The target was a DUF4440 domain-containing protein from Bacillaceae.

Target sequence: MDTDFAVLQNTFKKLEECLLQPEIRKSAEELDQLLADDFLEITSTGKRKDKRDCMDGLDIPEMKLSHFSIRILGEGIVQTIYTIQIFERKTLRSSIWRFDGLRWQMIFHQGTVAE

Starting nanobody, numbered sequentially along the chain: QVQLQESGGGLVQAGGSLRLSCTTSGFIGNLNQISWFRQAPGEEREFVGAIRLNTGKTDYADSVKGRFTISRDNAKNTFYLQMNSLKTEDTAVYYCAALRLYYLYTRDERNMAYWGQGTQVTVSS

Co-folded model of the target and the binder:
């Protein structure tokens, strides 16, 4: 397993960028693989959603990711932190990813409106 | 989504060389690894080698190490399997396959998301 921090950070940046793509966001099959069964989201408008809420597809606005970083929270647990620009609005985002021995899945996502 | 197509198979004498190509199309940003597998008649499909897309690092089965080399085109849409010093036991259908980005590197064919149709390589003595 490659534990180089720079490689790990680039891997998670690509994972988050993958979830921004329409092909992924509108695919129940891909979302089922990427989201853990215990997935929880708190939206930037203050709503709670679980995996079932996402399986009909996600919105596909044009989103631009910037200011990406990660924190290693423990063995097989990584937090991503980044900014998403949608039109004129910026949001700060954080996800928690868990490795299950085979693949990474998102277990938590939260967005917050930024100024 | 992603489509893979192999080419370059054919008949070659033992000791000879062949280069196989795997052309990728579609959304390749969802991929972490391109792998080559092979299957001889009546045998299970076996791992040949792989390249990690984020680092370019390669991995090879012991049976081909030192004789086969995987490389990537500068355009990033085509991958090659250069096969040198071919032996009759290398005769097989060769497949390229791709692993989704969120999977850990693996040699296990069961985790590959996308497969090509295969190309026949026949090594005569």
């Amino acid at each position: 397993m490659d534990t180089d921090f720079a490689v790990l950070q680039n891997t998670f940046k690509k994972l988050e960028e993958c979830l921004l793509q329409p092909e992924i966001r509108k695919s129940a099959e891909e979302l089922d693989q990427l989201l853990a069964d215990d997935f929880l989201e708190i939206t930037s408008t203050g709503k709670r959603k679980d995996k079932r809420d996402c399986m009909d597809g996600l919105d596909i606005p044009e989103m631009k990711l910037s200011h990406f970083s990660i924190r290693i929270l423990g063995e097989g647990i990584v937090q991503t932190i980044y900014t998403i620009q949608i039109f004129e609005r910026k949001t700060l985002r954080s996800s928690i990813w868990r490795f299950d021995g085979l693949r990474w899945q998102m277990i938590f996502h939260q967005g917050t409106v930024a100024e | 989504q992603v489509q893979l197509q192999e080419s370059g198979g054919g008949l070659v004498q033992a000791g000879g060389s062949l280069r196989l190509s795997c052309t990728t199309s579609g959304f390749i940003g969802n991929l972490n690894q391109i792998s080559w597998f092979r299957q001889a008649p009546g045998e299970e499909r076996e791992f040949v080698g792989a390249i990690r897309l984020n680092t370019g690092k390669t991995d090879y089965a012991d049976s081909v190490k030192g004789r086969f080399t995987i490389s990537r085109d500068n355009a990033k849409n085509t991958f090659y399997l250069q096969m040198n010093s071919l032996k009759t036991e290398d005769t097989a259908v060769y497949y390229c396959a791709a692993l989704r980005l969120y999977y850990l590197y693996t040699r296990d064919e069961r985790n590959m998301a996308y497969w090509g149709q295969g190309t026949q390589v026949t090594v005569s003595s």

Every structure and binding outcome here was predicted by computer, and none was measured.

## Round 1: L101F

According to the prediction, L101F made the nanobody worse at holding the target than the starting design, which remained the baseline. Leu101, in the binder's CDR3 loop, had rested against Lys14 and Leu15 on a target helix. With phenylalanine there, the model could not place the binder reliably, so there were no new contacts to interpret. A broad, rigid ring may have fitted this patch less well than leucine did.

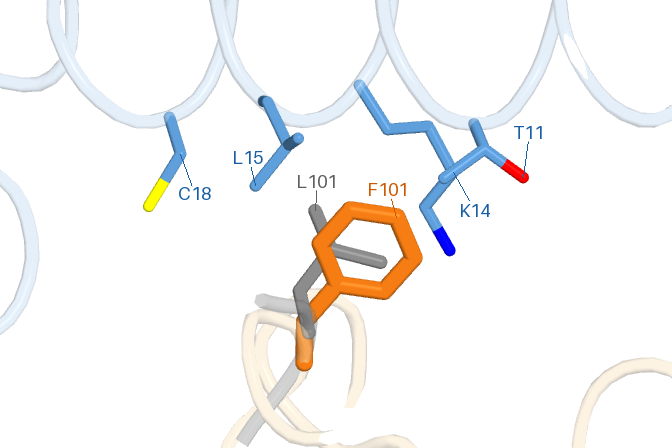
L101F beside target Thr11, Lys14, Leu15 and Cys18, with the old side chain in gray, the new one in orange and the target's residues in blue. In every panel, a dashed line is a polar contact in that particular model; some don't hold up in repeat predictions, and the text doesn't count them.

## Round 2: L101Y

Per the model, L101Y probably impaired recognition of the target, and it was dropped. Leucine's fit against target Lys14 and Leu15 again gave way to an uncertain complex. Tyrosine is phenylalanine with a hydroxyl, so their shared result suggested that the ring was the problem.

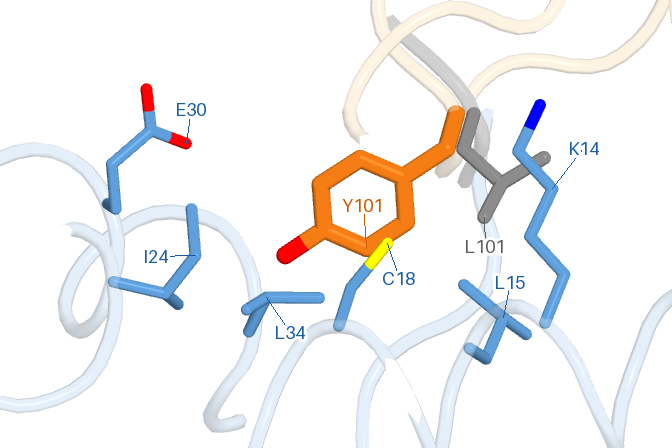
L101Y with target Lys14, Leu15, Cys18, Ile24, Glu30 and Leu34.

## Round 3: R52F

The likely effect of R52F was that predicted binding got neither stronger nor weaker, so the baseline stayed. Neither arginine nor phenylalanine at this CDR2 position made a consistent contact with the target. That probably explained why trading a positive charge for a hydrophobic ring mattered so little.

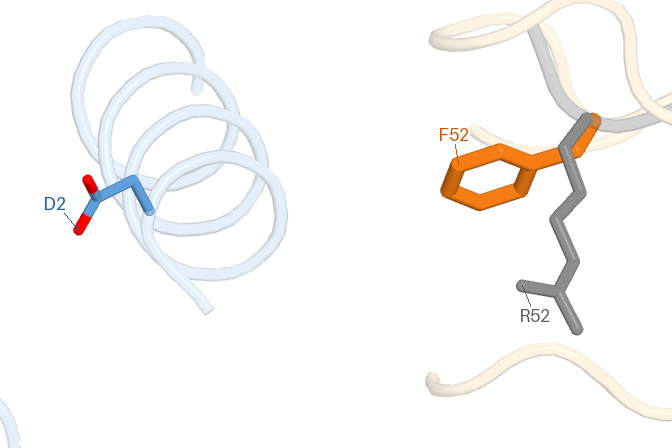
R52F with target Asp2.

## Round 4: Y102F

For Y102F, the computed call was weaker binding than the baseline, and tyrosine was kept. In CDR3, binder Tyr102 had lain against target Leu15, Gln33 and Leu34 and hydrogen-bonded to target Glu30, while its backbone paired with that of target Trp104. Removing just the hydroxyl left no trustworthy binding arrangement, hinting that a ring here depended on that polar anchor.

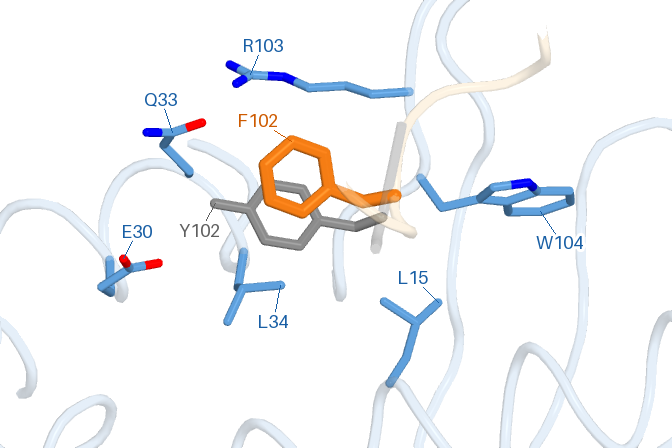
Y102F among target Leu15, Glu30, Gln33, Leu34, Arg103 and Trp104.

## Round 5: Y103D

The prediction had Y103D making the binder worse at holding the target, and the mutation was set aside. Binder Tyr103, also in CDR3, had hydrogen-bonded to target Gln33 and leaned on target Leu102 and Arg103. Aspartate might seem a natural partner for that arginine, but the model found no convincing complex. The short, charged side chain probably could not replace tyrosine's reach and packing surface.

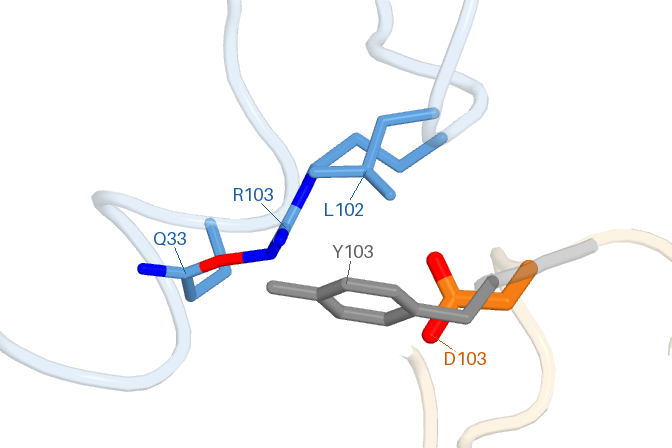
Y103D with target Gln33, Leu102 and Arg103.

## Round 6: L104V

Per the model, L104V probably enhanced recognition of the target, and this variant became the baseline. Binder Leu104 in CDR3 had touched Phe99 on a target strand and made a backbone hydrogen bond with target Leu102. Valine kept both interactions and also packed against that Leu102. One reading was that leucine, which forks farther from the backbone, had been an awkward shape for this spot.

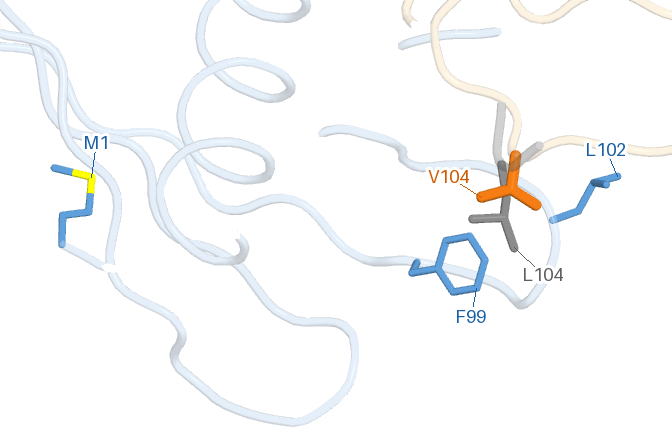
L104V with target Met1, Phe99 and Leu102.

## Round 7: Y102V

The likely effect of Y102V was much stronger predicted binding, and it joined L104V in the baseline. Valine preserved the backbone bond to target Trp104 and the contact with target Leu34, and it also met target Arg103. It gave up tyrosine's contacts with target Leu15, Gln33 and Glu30. Elsewhere, binder Asn30 stopped packing against target Ile24, binder Arg100 stopped packing against target Glu30, and binder Tyr103 lost its hydrogen bond to target Gln33.

Those changes did not explain so large a gain. Perhaps an aromatic ring was too bulky here, and tyrosine's hydroxyl had only partly made up for it.

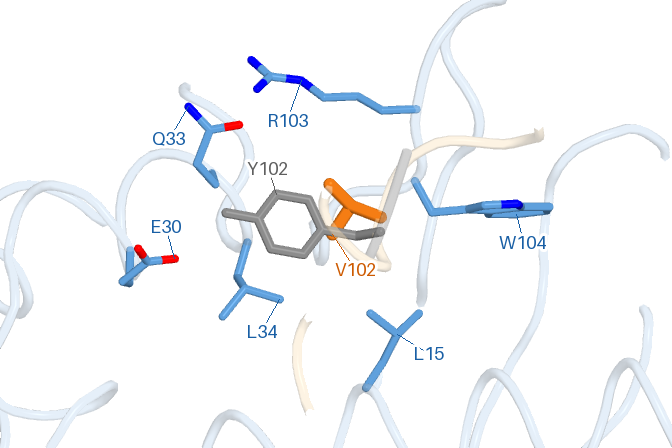
Y102V among target Leu15, Glu30, Gln33, Leu34, Arg103 and Trp104.

## Round 8: V104I

For V104I, predicted binding was about level with the baseline, so valine stayed. Isoleucine sat against target Phe99 as valine had, and binder Val102 picked up packing against target Trp104. The site apparently had room for an extra carbon in this shape but offered no clear reward for it.

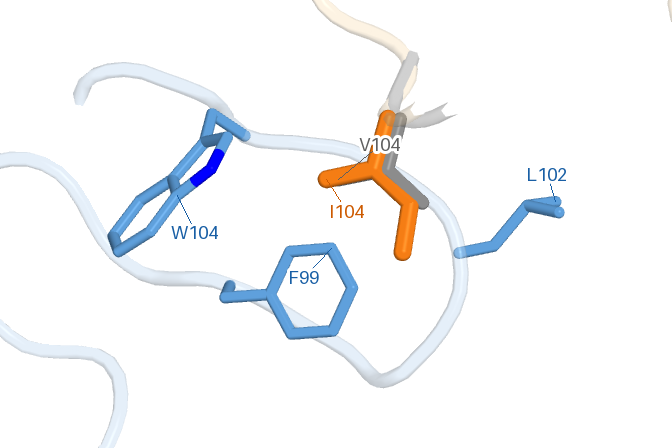
V104I with target Phe99, Leu102 and Trp104.

## Round 9: G29E and N30R

According to the prediction, G29E and N30R together made the binder no better or worse at holding the target, and neither was kept. In CDR1, binder Glu29 only grazed target Cys18, as glycine had. Binder Asn30 had touched that cysteine and hydrogen-bonded to target Glu30, whereas arginine formed a salt bridge with target Glu23 and lay against target Ile24. Binder Phe27 also lost contact with the cysteine. The gains and losses may have cancelled, though the effects of the two mutations could not be separated.

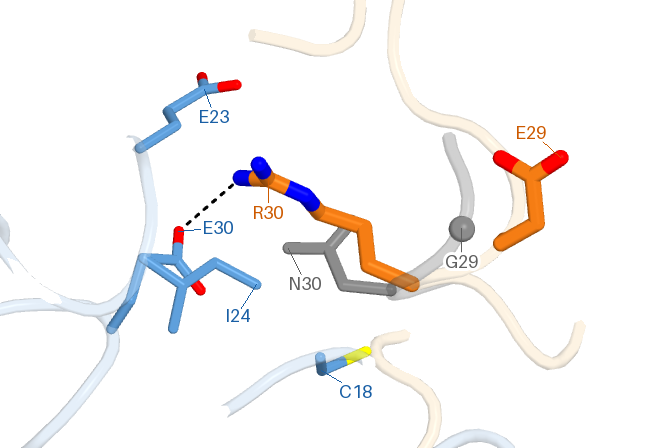
G29E and N30R with target Cys18, Glu23, Ile24 and Glu30.

## Round 10: V102I

In the model, V102I probably left recognition of the target intact, and the baseline did not change. Isoleucine retained the backbone bond to target Trp104 and the contact with target Arg103, while trading target Leu34 for Gln33. This modest increase in size seemed to shift the packing without improving it.

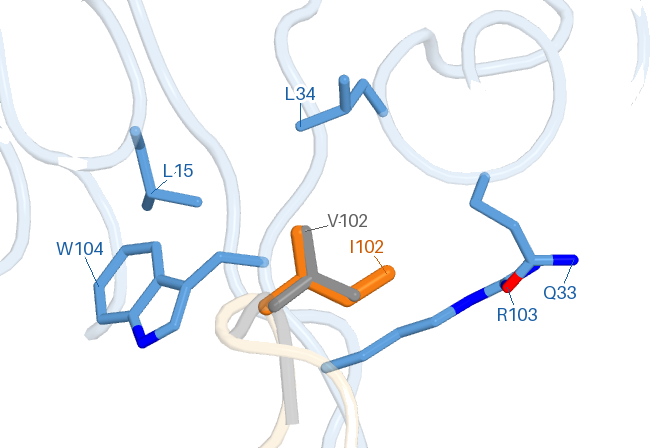
V102I with target Leu15, Gln33, Leu34, Arg103 and Trp104.

## Round 11: V102N and N111H

The expected effect of V102N with N111H was stronger binding, and both CDR3 mutations entered the baseline. Where valine had touched target Leu34 and Arg103, binder Asn102 nestled against target Leu15, Leu34 and Trp104. It kept the backbone pairing and added side-chain hydrogen bonds to the backbones of target Gln33 and Trp104. A small amide suits that role because it can both donate and accept hydrogen bonds.

Binder His111 packed against target Leu102, which Asn111 had only brushed. Binder Tyr103 also gained hydrogen bonds to target Gln33 and Arg103, and binder Val104 regained packing against target Leu102. Neither mutation was tested alone, so the credit belonged to the pair.

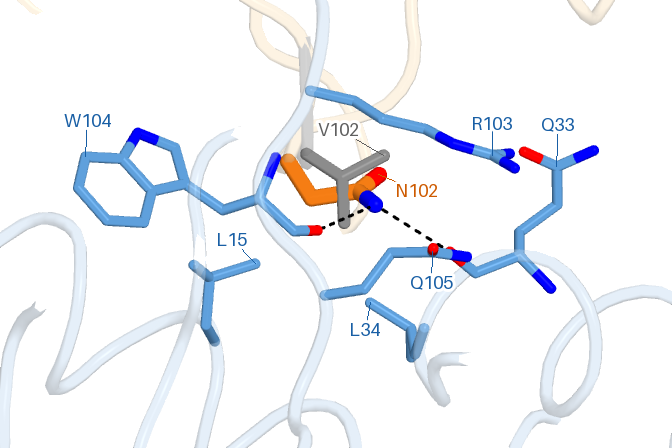
V102N among target Leu15, Gln33, Leu34, Arg103, Trp104 and Gln105.

## Round 12: I28T and R52E

For I28T with R52E, the computed call was binding essentially unchanged from the baseline, and the pair was not carried forward. Neither binder position, 28 in CDR1 or 52 in CDR2, held a lasting contact before or after. Nearby, binder Asn54 gained hydrogen bonds to target Asn10 and Lys14 with no evident benefit, possibly because exposed polar groups can bond about as well to water.

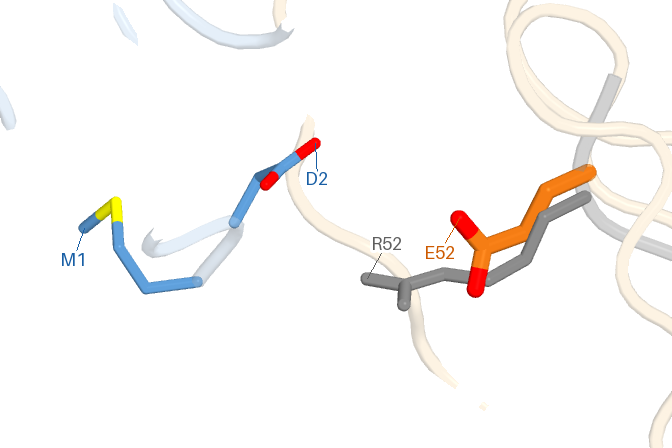
R52E with target Met1 and Asp2.

## Round 13: R100Q

According to the prediction, R100Q made the binder far worse at holding the target, so arginine stayed. Binder Arg100 in CDR3 had formed salt bridges with Glu29 and Glu30 on a target helix and rested against target Gln33. Glutamine managed only a hydrogen bond to target Glu30. This acidic patch appeared to need a long, positively charged partner, and a neutral amide was a poor substitute.

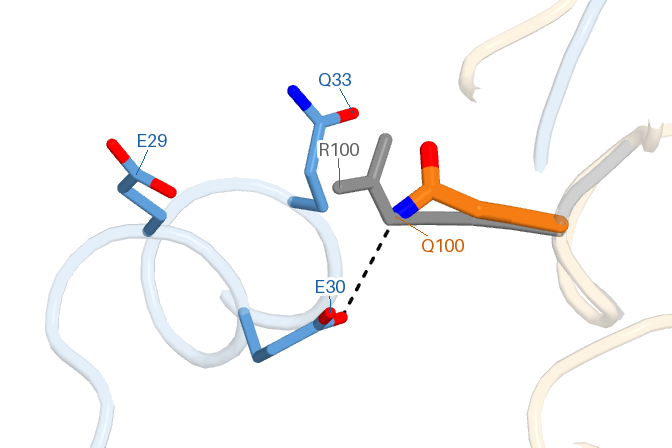
R100Q with target Glu29, Glu30 and Gln33.

## Round 14: V104A

Per the model, V104A probably left recognition intact, and the baseline kept valine. Alanine still touched target Phe99 and made the backbone bond to target Leu102, although it no longer packed against that leucine. This made the extra packing a doubtful explanation for the gain in round 6. With alanine and isoleucine each matching valine, relief from leucine's particular shape seemed the better inference.

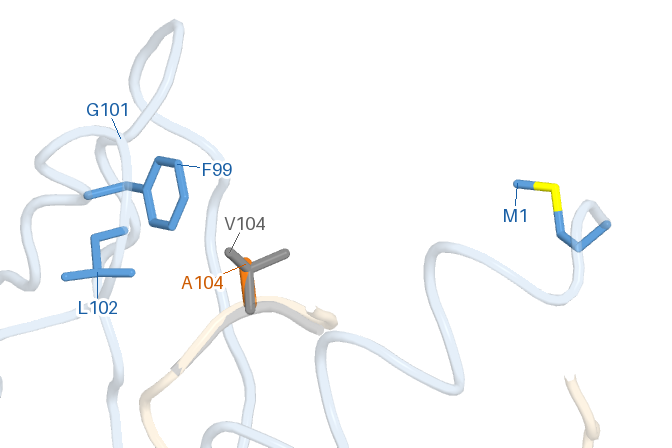
V104A with target Met1, Phe99, Gly101 and Leu102.

## Round 15: I28T

The likely effect of I28T alone was neither stronger nor weaker binding in the model, and it was not adopted. Neither side chain engaged the target consistently, so making this CDR1 position more polar presumably changed little at the interface.

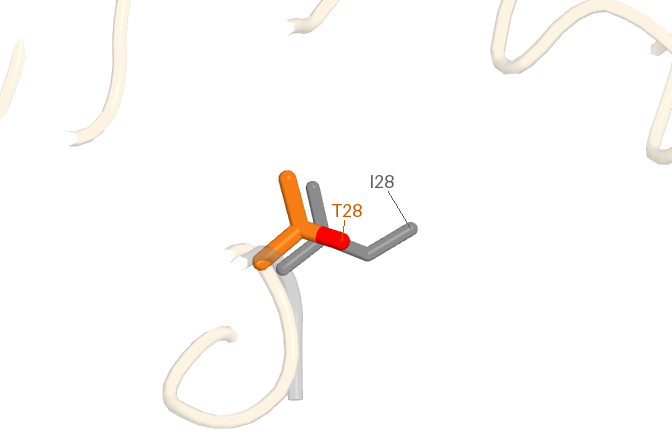
I28T, with no target residue close enough to be drawn.

## Round 16: Y103L

For Y103L, predicted binding was weaker than the baseline, and tyrosine was retained. Leucine still lay against target Leu102 and Arg103 but could not make tyrosine's hydrogen bonds to target Gln33 and Arg103. Binder Val104 also lost its packing against target Leu102. Together with Y103D, this suggested that the position needed both a broad packing surface and a polar tip.

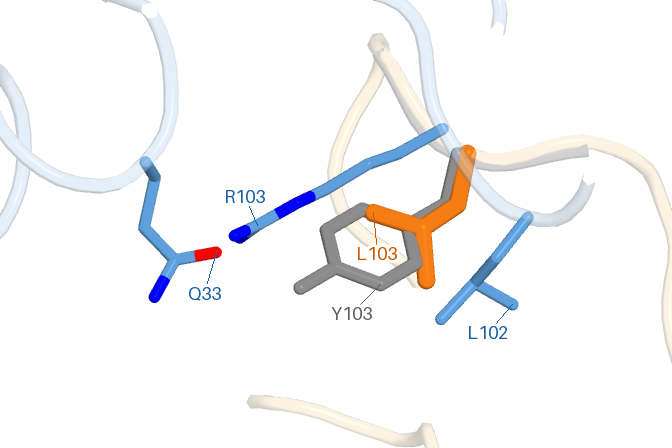
Y103L with target Gln33, Leu102 and Arg103.

## The final design

The best design was the round 11 variant, which differed from the start by Y102N, L104V and N111H. It was predicted to bind far better than the starting nanobody, and its interface was modelled with confidence.

Final sequence: QVQLQESGGGLVQAGGSLRLSCTTSGFIGNLNQISWFRQAPGEEREFVGAIRLNTGKTDYADSVKGRFTISRDNAKNTFYLQMNSLKTEDTAVYYCAALRLNYVYTRDERHMAYWGQGTQVTVSS

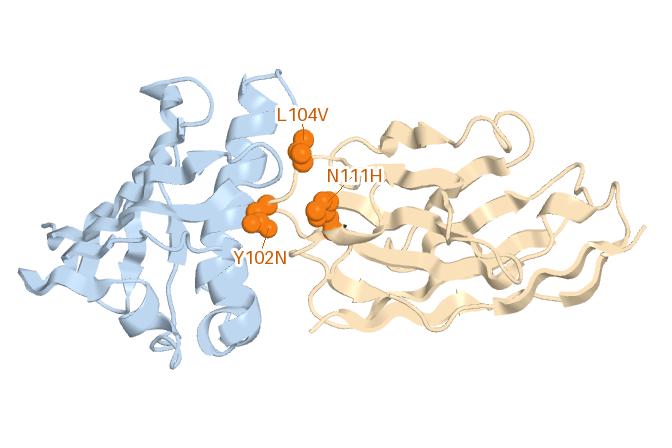
The whole final complex, with the target in pale blue, the binder in pale orange and the side chains changed by Y102N, L104V and N111H as orange spheres.

## What this target wanted from a binder

The predictions favored an interface carried by CDR3, with the backbone of binder positions 102 and 104 hydrogen-bonded to target Trp104 and Leu102, respectively. Around that pairing, they favored a positive Arg100 facing target Glu29 and Glu30, an aliphatic Leu101 against target Lys14 and Leu15, and a Tyr103 that could both pack and hydrogen-bond.

Binder position 102 did best without a ring. Valine and isoleucine were comparable, and asparagine ranked higher when paired with His111. At binder position 104, valine, isoleucine and alanine all served against target Phe99. In CDR1, Phe27 and Asn30 added contacts around target Ile24, while the mutations tried at binder positions 28, 29, 30 and 52 made little difference.

On the binder, the predictions argued against neutralizing Arg100, placing phenylalanine or tyrosine at 101 or 102, replacing Tyr103 with a short acidic or purely hydrophobic side chain, and using leucine at 104.